Substitutions in a nanobody against a Cellvibrio sensor histidine kinase

The target was a sensor protein/histidine kinase from Cellvibrio, possibly a single domain of it.

Target sequence: MDGEKNRFVHDLRNPLNTISVNAELGKLTLERTGDIRKAISIFETILLECRQCSQLLETLKDTRFVRDESHSESQE

Starting nanobody (VHH), numbered sequentially along the chain: QLQLVESGGGLVQAGGSLRLSCTASGSIDIGGWFRQGPGKEREFVAVILDDDGNTYYVDSVKGRFTISRDNAKNTLYLQMNSLKSEDTAVYYCAAWIFDGGVHQYWGKGTRVTVSS

The predicted pose of the binder on its target:
Amino acid sequence: MDGEKNRFVHDLRNPLNTISVNAELGKLTLERTGDIRKAISIFETILLECRQCSQLLETLKDTRFVRDESHSESQE
Amino acid sequence: QLQLVESGGGLVQAGGSLRLSCTASGSIDIGGWFRQGPGKEREFVAVILDDDGNTYYVDSVKGRFTISRDNAKNTLYLQMNSLKSEDTAVYYCAAWIFDGGVHQYWGKGTRVTVSS
Repeated sequence: MDGEKNRFVHDLRNPLNTISVNAELGKLTLERTGDIRKAISIFETILLECRQCSQLLETLKDTRFVRDESHSESQE
Repeated sequence: QLQLVESGGGLVQAGGSLRLSCTASGSIDIGGWFRQGPGKEREFVAVILDDDGNTYYVDSVKGRFTISRDNAKNTLYLQMNSLKSEDTAVYYCAAWIFDGGVHQYWGKGTRVTVSS
């Protein structure tokens, strides 16, 4: 079993869920209360979680890049 | 660190009612209820956005569920009527506090099982 892949999927799902929850909340806050400062704070949370997703994806790219180099260097 | 404690979950037959409570250790600005059914992602159920009673519900619970709050007790409620088997889930209380930024908190959840 590939526990690393399952844990990576789990780690990515958490920030995506937080983004979705806060995107809806930010929209509702603007539509129903008009409280601009609260909405901005909520959207800042989204931006932080987007950065976490980007960092997780870069880890996956680096892992695949390293494996591809090792495989390409196999000359036997 | 804000604490949220849910109560009121349990086993109920379809068509029945339950009232969930969520007591916070301090005041909250926005309160909400989310749920996670078996094998599903956590989904939005209801939110109360301010003290003026601005609320919003997912379509599947409109007319059956009512969110409310008692600010003197720092407590959120979810009255669930006409329960269906599709409502079976772990229900989570959520809170947002605005204090120079935003702080978001989740409770541990309370299980609701609706049997046919």

All structures and outcomes below are model predictions, untested by experiment.

Step 1. The binder substitution N54->D gave a poorer predicted binder than the starting design. N54 had only grazed target R32 and T33. An aspartate near an arginine might have seemed favorable, but the variant could not be placed on the target with confidence, and the contacts did not explain why. The starting design remained the incumbent.

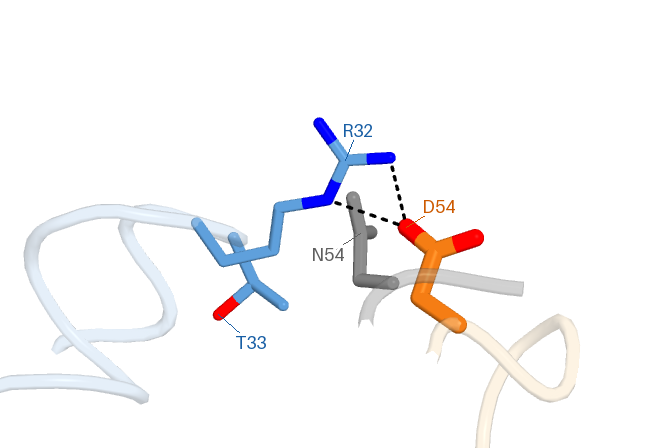
Binder N54->D beside target R32 and T33, with the old side chain in gray, the new one in orange and target residues in blue. Only one of the repeated predictions is pictured each time, with dashes for its possible hydrogen bonds; the text follows the consensus of the predictions, so the two can differ.

Step 2. With I30->Y, predicted affinity increased. Like the isoleucine, the tyrosine rested against target L25, and it added a hydrogen bond to target T29. Its ring probably preserved the nonpolar contact while bringing a polar group within reach. Elsewhere, binder D50 gained a salt bridge with target K38, and binder L49 lost its packing against target R32. This variant became the incumbent.

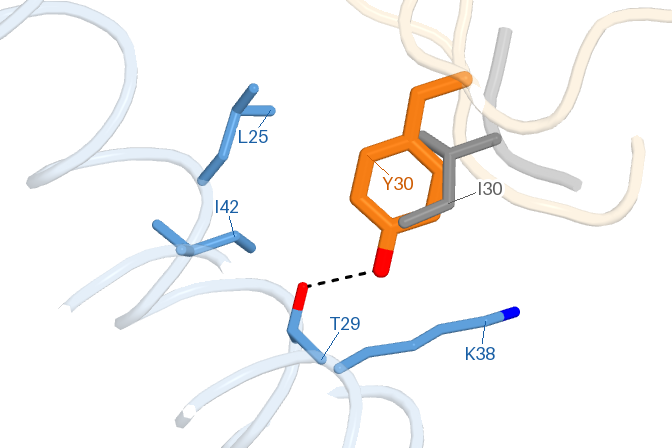
Binder I30->Y with target L25, T29, K38 and I42.

Step 3. F98->R ranked far worse than the incumbent and was dropped. F98 had lain against target K38, S41 and I42, whereas the arginine variant had no reliable binding geometry. A phenyl ring can cover isoleucine and the hydrocarbon stem of lysine. Arginine probably fitted that surface poorly and brought a positive charge close to another.

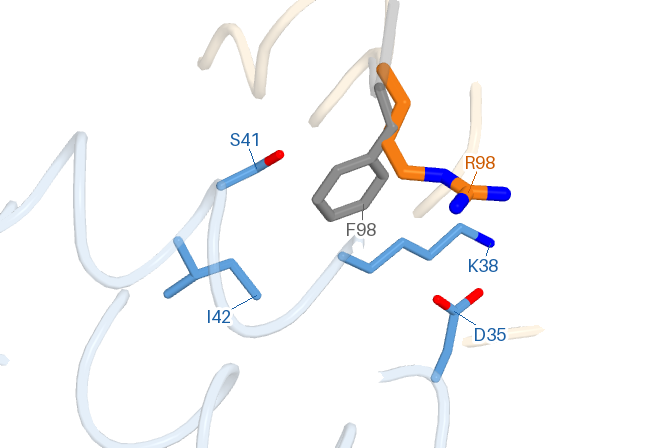
Binder F98->R, laid onto the earlier design's pose, with target D35, K38, S41 and I42.

Step 4. Together, D50->E and F98->Y were expected to hurt binding, and neither was kept. Binder D50 had formed the salt bridge with target K38, which binder F98 also touched. The new complex was too uncertain to interpret. The longer acid or the added hydroxyl could have disturbed this patch, but their effects were not separated.

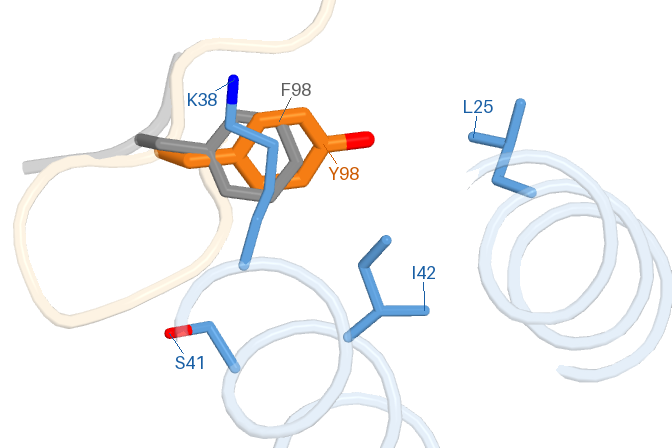
Binder F98->Y with target L25, K38, S41 and I42.

Step 5. Q104->L produced a better predicted binder and was carried forward. The glutamine had hydrogen-bonded to target N22, while the leucine leaned on target V21, suggesting that nonpolar contact was worth more here. Other contacts also shifted. Binder L49 met target T33, and binder N54 hydrogen-bonded to the backbone of target R32. Binder D50 lost its salt bridge, and binder V102 its contact with target S41.

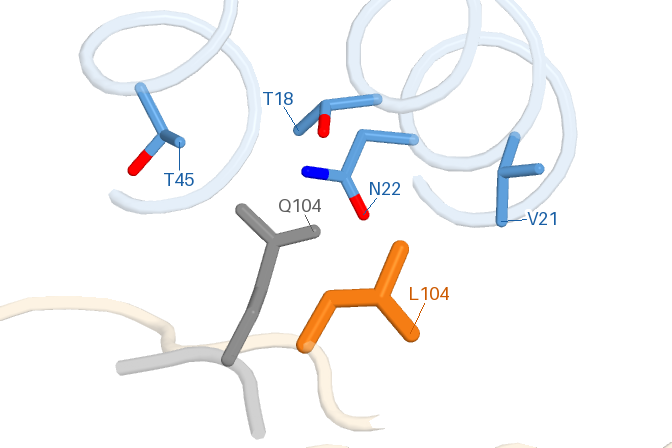
Binder Q104->L with target T18, V21, N22 and T45.

Step 6. N54->D was tried again on the new incumbent, and predicted affinity decreased sharply. N54 now had a hydrogen bond to the backbone of target R32, and the variant yielded no dependable complex. Aspartate lacks the hydrogen-bond donor of asparagine's side chain, which may have mattered, although that would not account for step 1. N54 stayed.

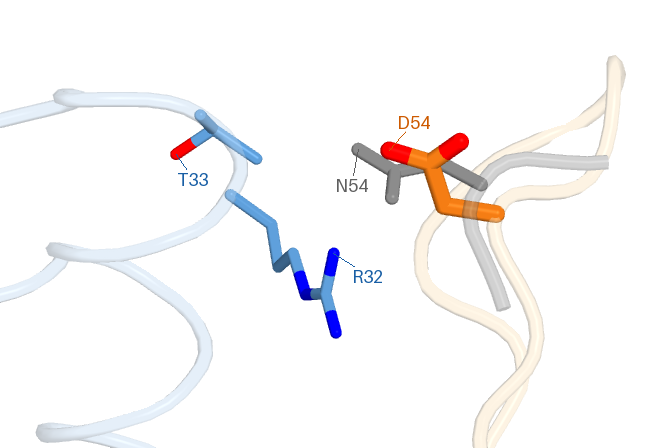
Binder N54->D with target R32 and T33.

Step 7. The combination of V47->W, D52->G and N54->D was superior by the score and became the incumbent. V47 had scarcely reached target L28, but the larger tryptophan lay against both L28 and R32. Binder D54 replaced the backbone hydrogen bond with a salt bridge to target R32, and binder position 52 had no steady contact before or after. Binder Y30 lost its hydrogen bond to target T29, while binder L49 and Y56 no longer packed against target T33 and R32, respectively. Since N54->D alone had twice ranked worse, its effect seemed to depend on its neighbors. Perhaps W47 steadied the arginine or G52 let the loop adjust, but no single substitution could be credited.

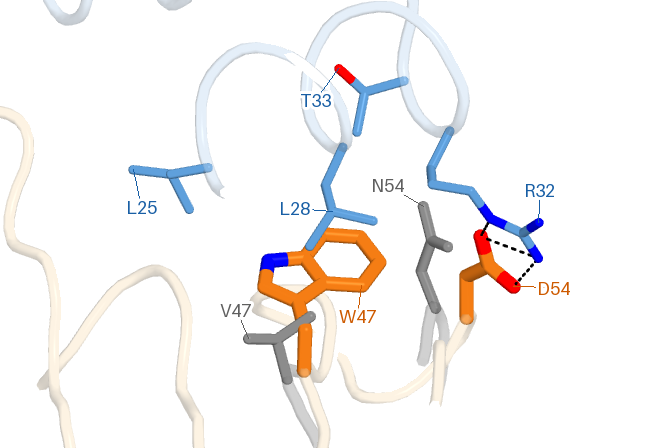
Binder V47->W and N54->D with target L25, L28, R32 and T33.

Step 8. Y30->Q with L49->H made a much poorer predicted binder and was discarded. Y30 had covered target L25, and L49 had only brushed target T33. The variant's position on the target was uncertain. Losing the ring's nonpolar contact was a plausible cause, though the histidine may have contributed.

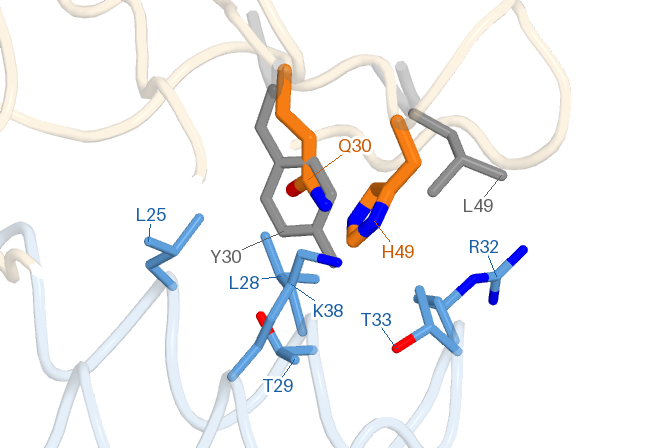
Binder Y30->Q and L49->H, laid onto the earlier design's pose, with target L25, L28, T29, R32, T33 and K38.

Step 9. Y30->S, W96->M and F98->L together ranked far worse, leaving the incumbent unchanged. On the target, Y30 had contacted L25, F98 had contacted K38 and I42, and W96 had spanned V21 and L25 while hydrogen-bonding to N22. No trustworthy complex emerged. Replacing three aromatics with smaller side chains probably removed too much packing surface.

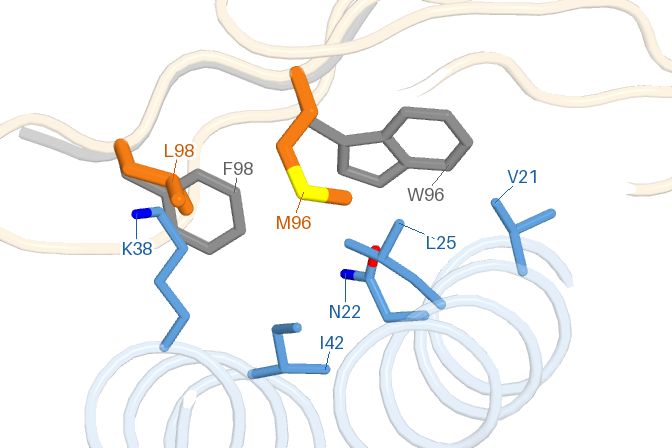
Binder W96->M and F98->L, laid onto the earlier design's pose, with target V21, N22, L25, K38 and I42.

Step 10. Predicted affinity decreased greatly with L49->F and V102->L, so both were rejected. F49 reached target L28 and R32, and L102 touched target I42 and T45, as the valine had by then. Binder W47 exchanged target R32 for L25, binder D54 and F98 gained packing against target R32 and S41, respectively, and binder L104 lost target V21. The bulkier residues may have displaced well-seated neighbors, but the contacts did not explain so large a decline.

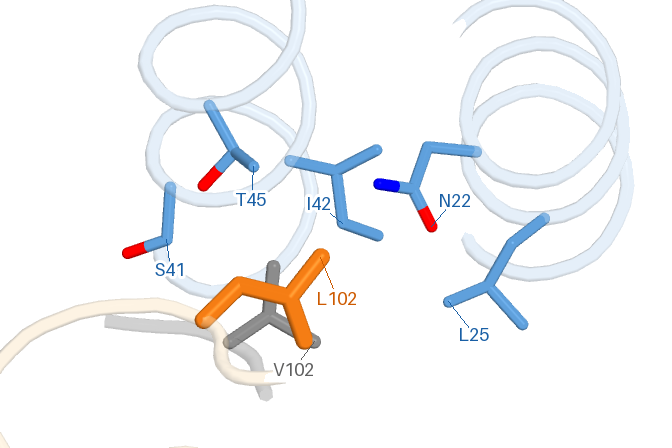
Binder V102->L with target N22, L25, S41, I42 and T45.

Step 11. The pair Y30->Q and W96->I was far inferior by the score and was set aside. Both original rings had rested on target L25, and without them the binder could not be reliably positioned. Isoleucine is hydrophobic, but it has neither tryptophan's broad face nor a side-chain donor for target N22. Either substitution could have been responsible.

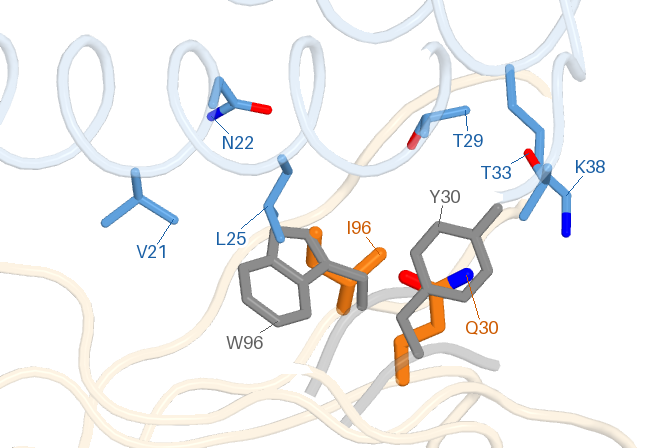
Binder W96->I and Y30->Q with target V21, N22, L25, T29, T33 and K38.

Step 12. Made together, Y30->W, Y56->K and W96->F were expected to hurt binding severely, and the incumbent stood. Y30 and W96 had shared target L25, and Y56 had sat against target L28. The modelled complex was unreliable even though positions 30 and 96 remained aromatic. Possible causes included altered ring sizes, loss of the donor for target N22, and a charge beside a leucine.

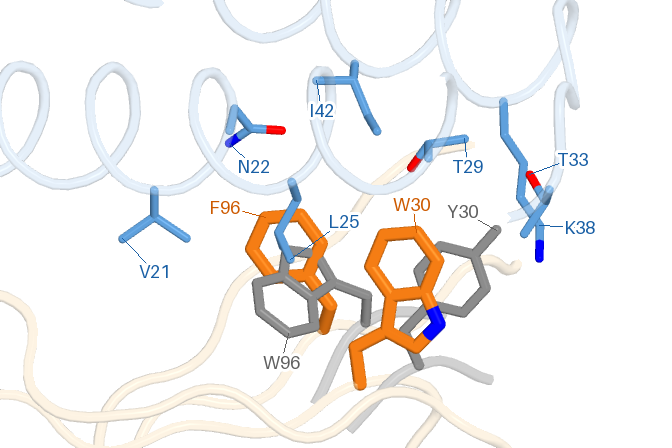
Binder Y30->W and W96->F with target residues including V21, N22, L25 and T29.

Step 13. Y56->W with H103->K ranked better and became the incumbent. W56 lay against target L28, as the tyrosine had, and neither residue at binder position 103 made a lasting target contact. The larger ring may have covered the leucine more fully. However, the contact partners were unchanged, and an indirect effect of the lysine could not be excluded.

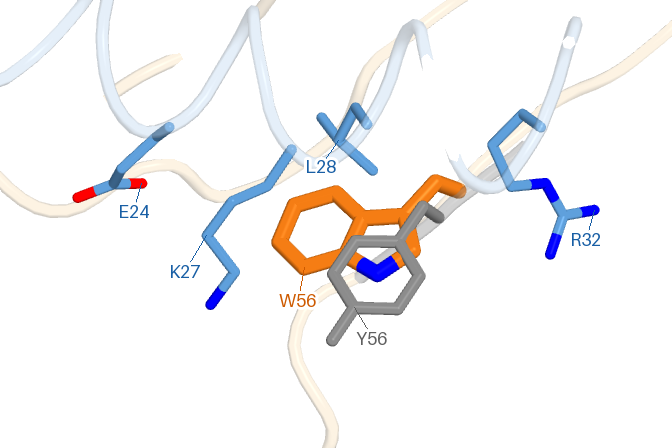
Binder Y56->W with target E24, K27, L28 and R32.

Step 14. L49->E, W96->L and V102->L gave a far poorer predicted binder, and none was retained. L49 had been only marginally in contact with target T33, whereas W96 had engaged target V21, N22 and L25, and V102 had met target I42 and T45. The variant had no convincing placement. Loss of the tryptophan was a likely cause, though this step did not isolate it.

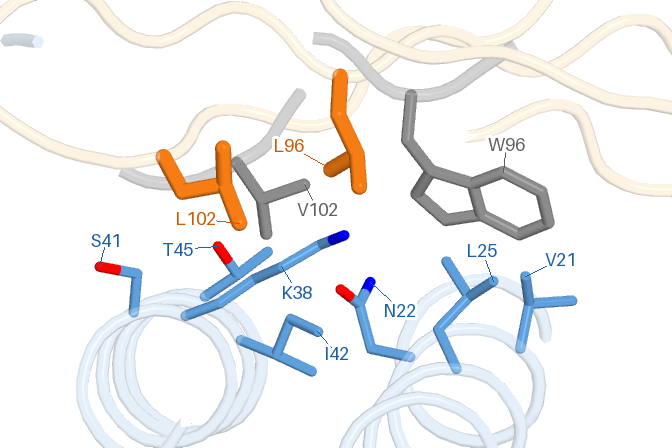
Binder V102->L and W96->L with target residues including V21, N22, L25, I42 and T45.

Step 15. W96->L alone ranked far worse and was not adopted. Leucine could not supply the side-chain hydrogen bond to target N22, and it offered less surface to target V21 and L25. This one substitution was enough to leave the binding geometry uncertain, suggesting that the position needed more than hydrophobicity.

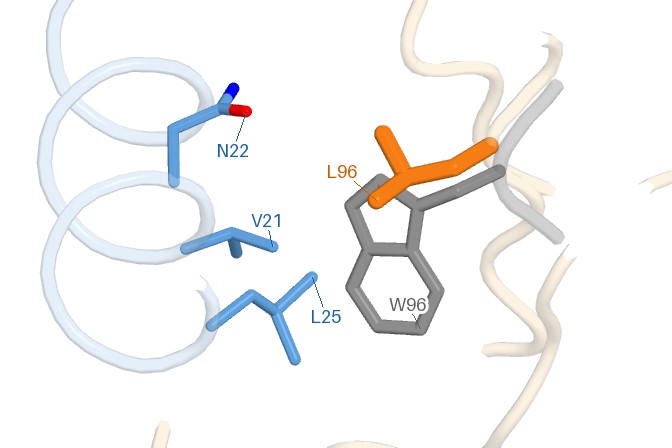
Binder W96->L with target V21, N22 and L25.

Step 16. With W96->E, predicted affinity decreased steeply, and W96 was kept. No credible bound arrangement was found. Glutamate can accept hydrogen bonds, but it lacks the indole's flat surface, and burying its charge against target V21 and L25 would probably be costly.

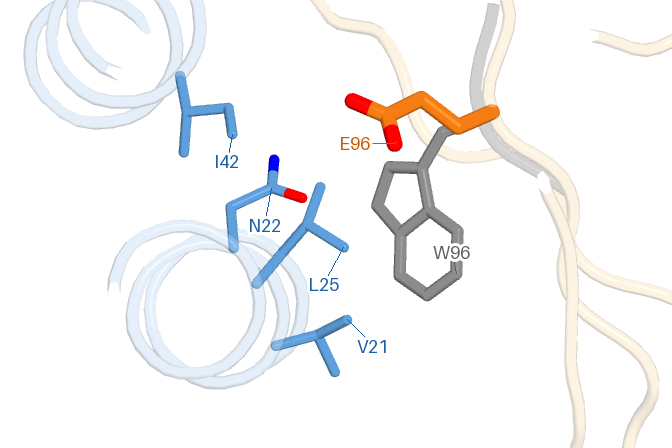
Binder W96->E, laid onto the earlier design's pose, with target V21, N22, L25 and I42.

Step 17. W96->Y combined with F98->Y was far inferior to the incumbent by the score and was dropped. The original residues had covered target V21 and L25, and target K38 and I42, respectively. The variant could not be confidently placed. Tyrosine may have matched neither the indole's shape and bond to target N22 nor phenylalanine's wholly nonpolar ring, but neither substitution was tried alone.

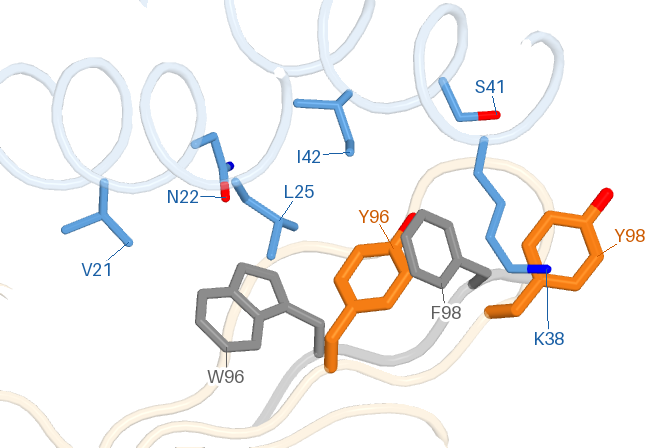
Binder W96->Y and F98->Y, laid onto the earlier design's pose, with target V21, N22, L25, K38, S41 and I42.

The best design overall was the incumbent from step 13, carrying I30->Y, V47->W, D52->G, N54->D, Y56->W, H103->K and Q104->L. It ranked far better than the start, and its interface was predicted with moderate confidence.

Final sequence: QLQLVESGGGLVQAGGSLRLSCTASGSIDYGGWFRQGPGKEREFVAWILDDGGDTWYVDSVKGRFTISRDNAKNTLYLQMNSLKSEDTAVYYCAAWIFDGGVKLYWGKGTRVTVSS

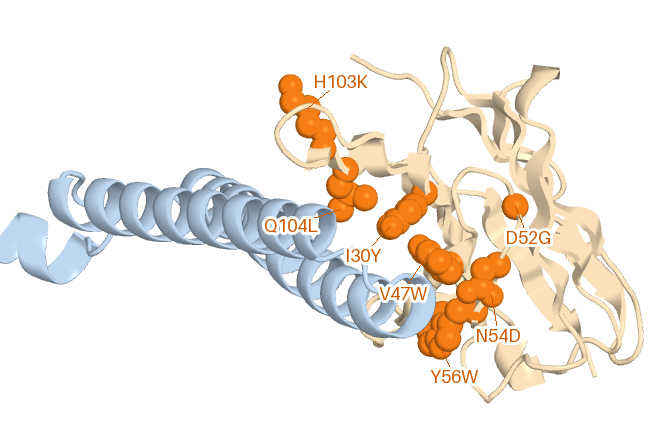
The whole final complex, with the target in pale blue, the binder in pale orange and side chains that differ from the start as orange spheres.

The predictions favored a binder that covered the target's helical, largely nonpolar patch with aromatic and aliphatic side chains. The clearest requirement was tryptophan at binder position 96, lying across target V21 and L25 and hydrogen-bonding to N22. Every variant without it ranked far worse, including two single substitutions. Phenylalanine was favored at binder position 98, against target K38 and I42, and tyrosine at position 30, finally against target L25 and K38. Leucine was preferred to glutamine at binder position 104, where it met target T18 and joined binder F34 and W106 around target V21. Binder V102 supplied a small nonpolar contact with target I42 and T45.

Around target L28, the favored design placed the large rings of binder F44, W47 and W56. Target R32 was held by packing from binder W47, a salt bridge from D54 and a hydrogen bond from the backbone of T55. The substitutions in this region were expected to help as groups, and aspartate at position 54 was favored only alongside W47 and G52.

The predictions argued against shrinking the central aromatics, putting a charge at binder position 96 or 98, and enlarging positions 49 and 102 together. Neither a nearby opposite charge nor additional contacts guaranteed a better predicted binder.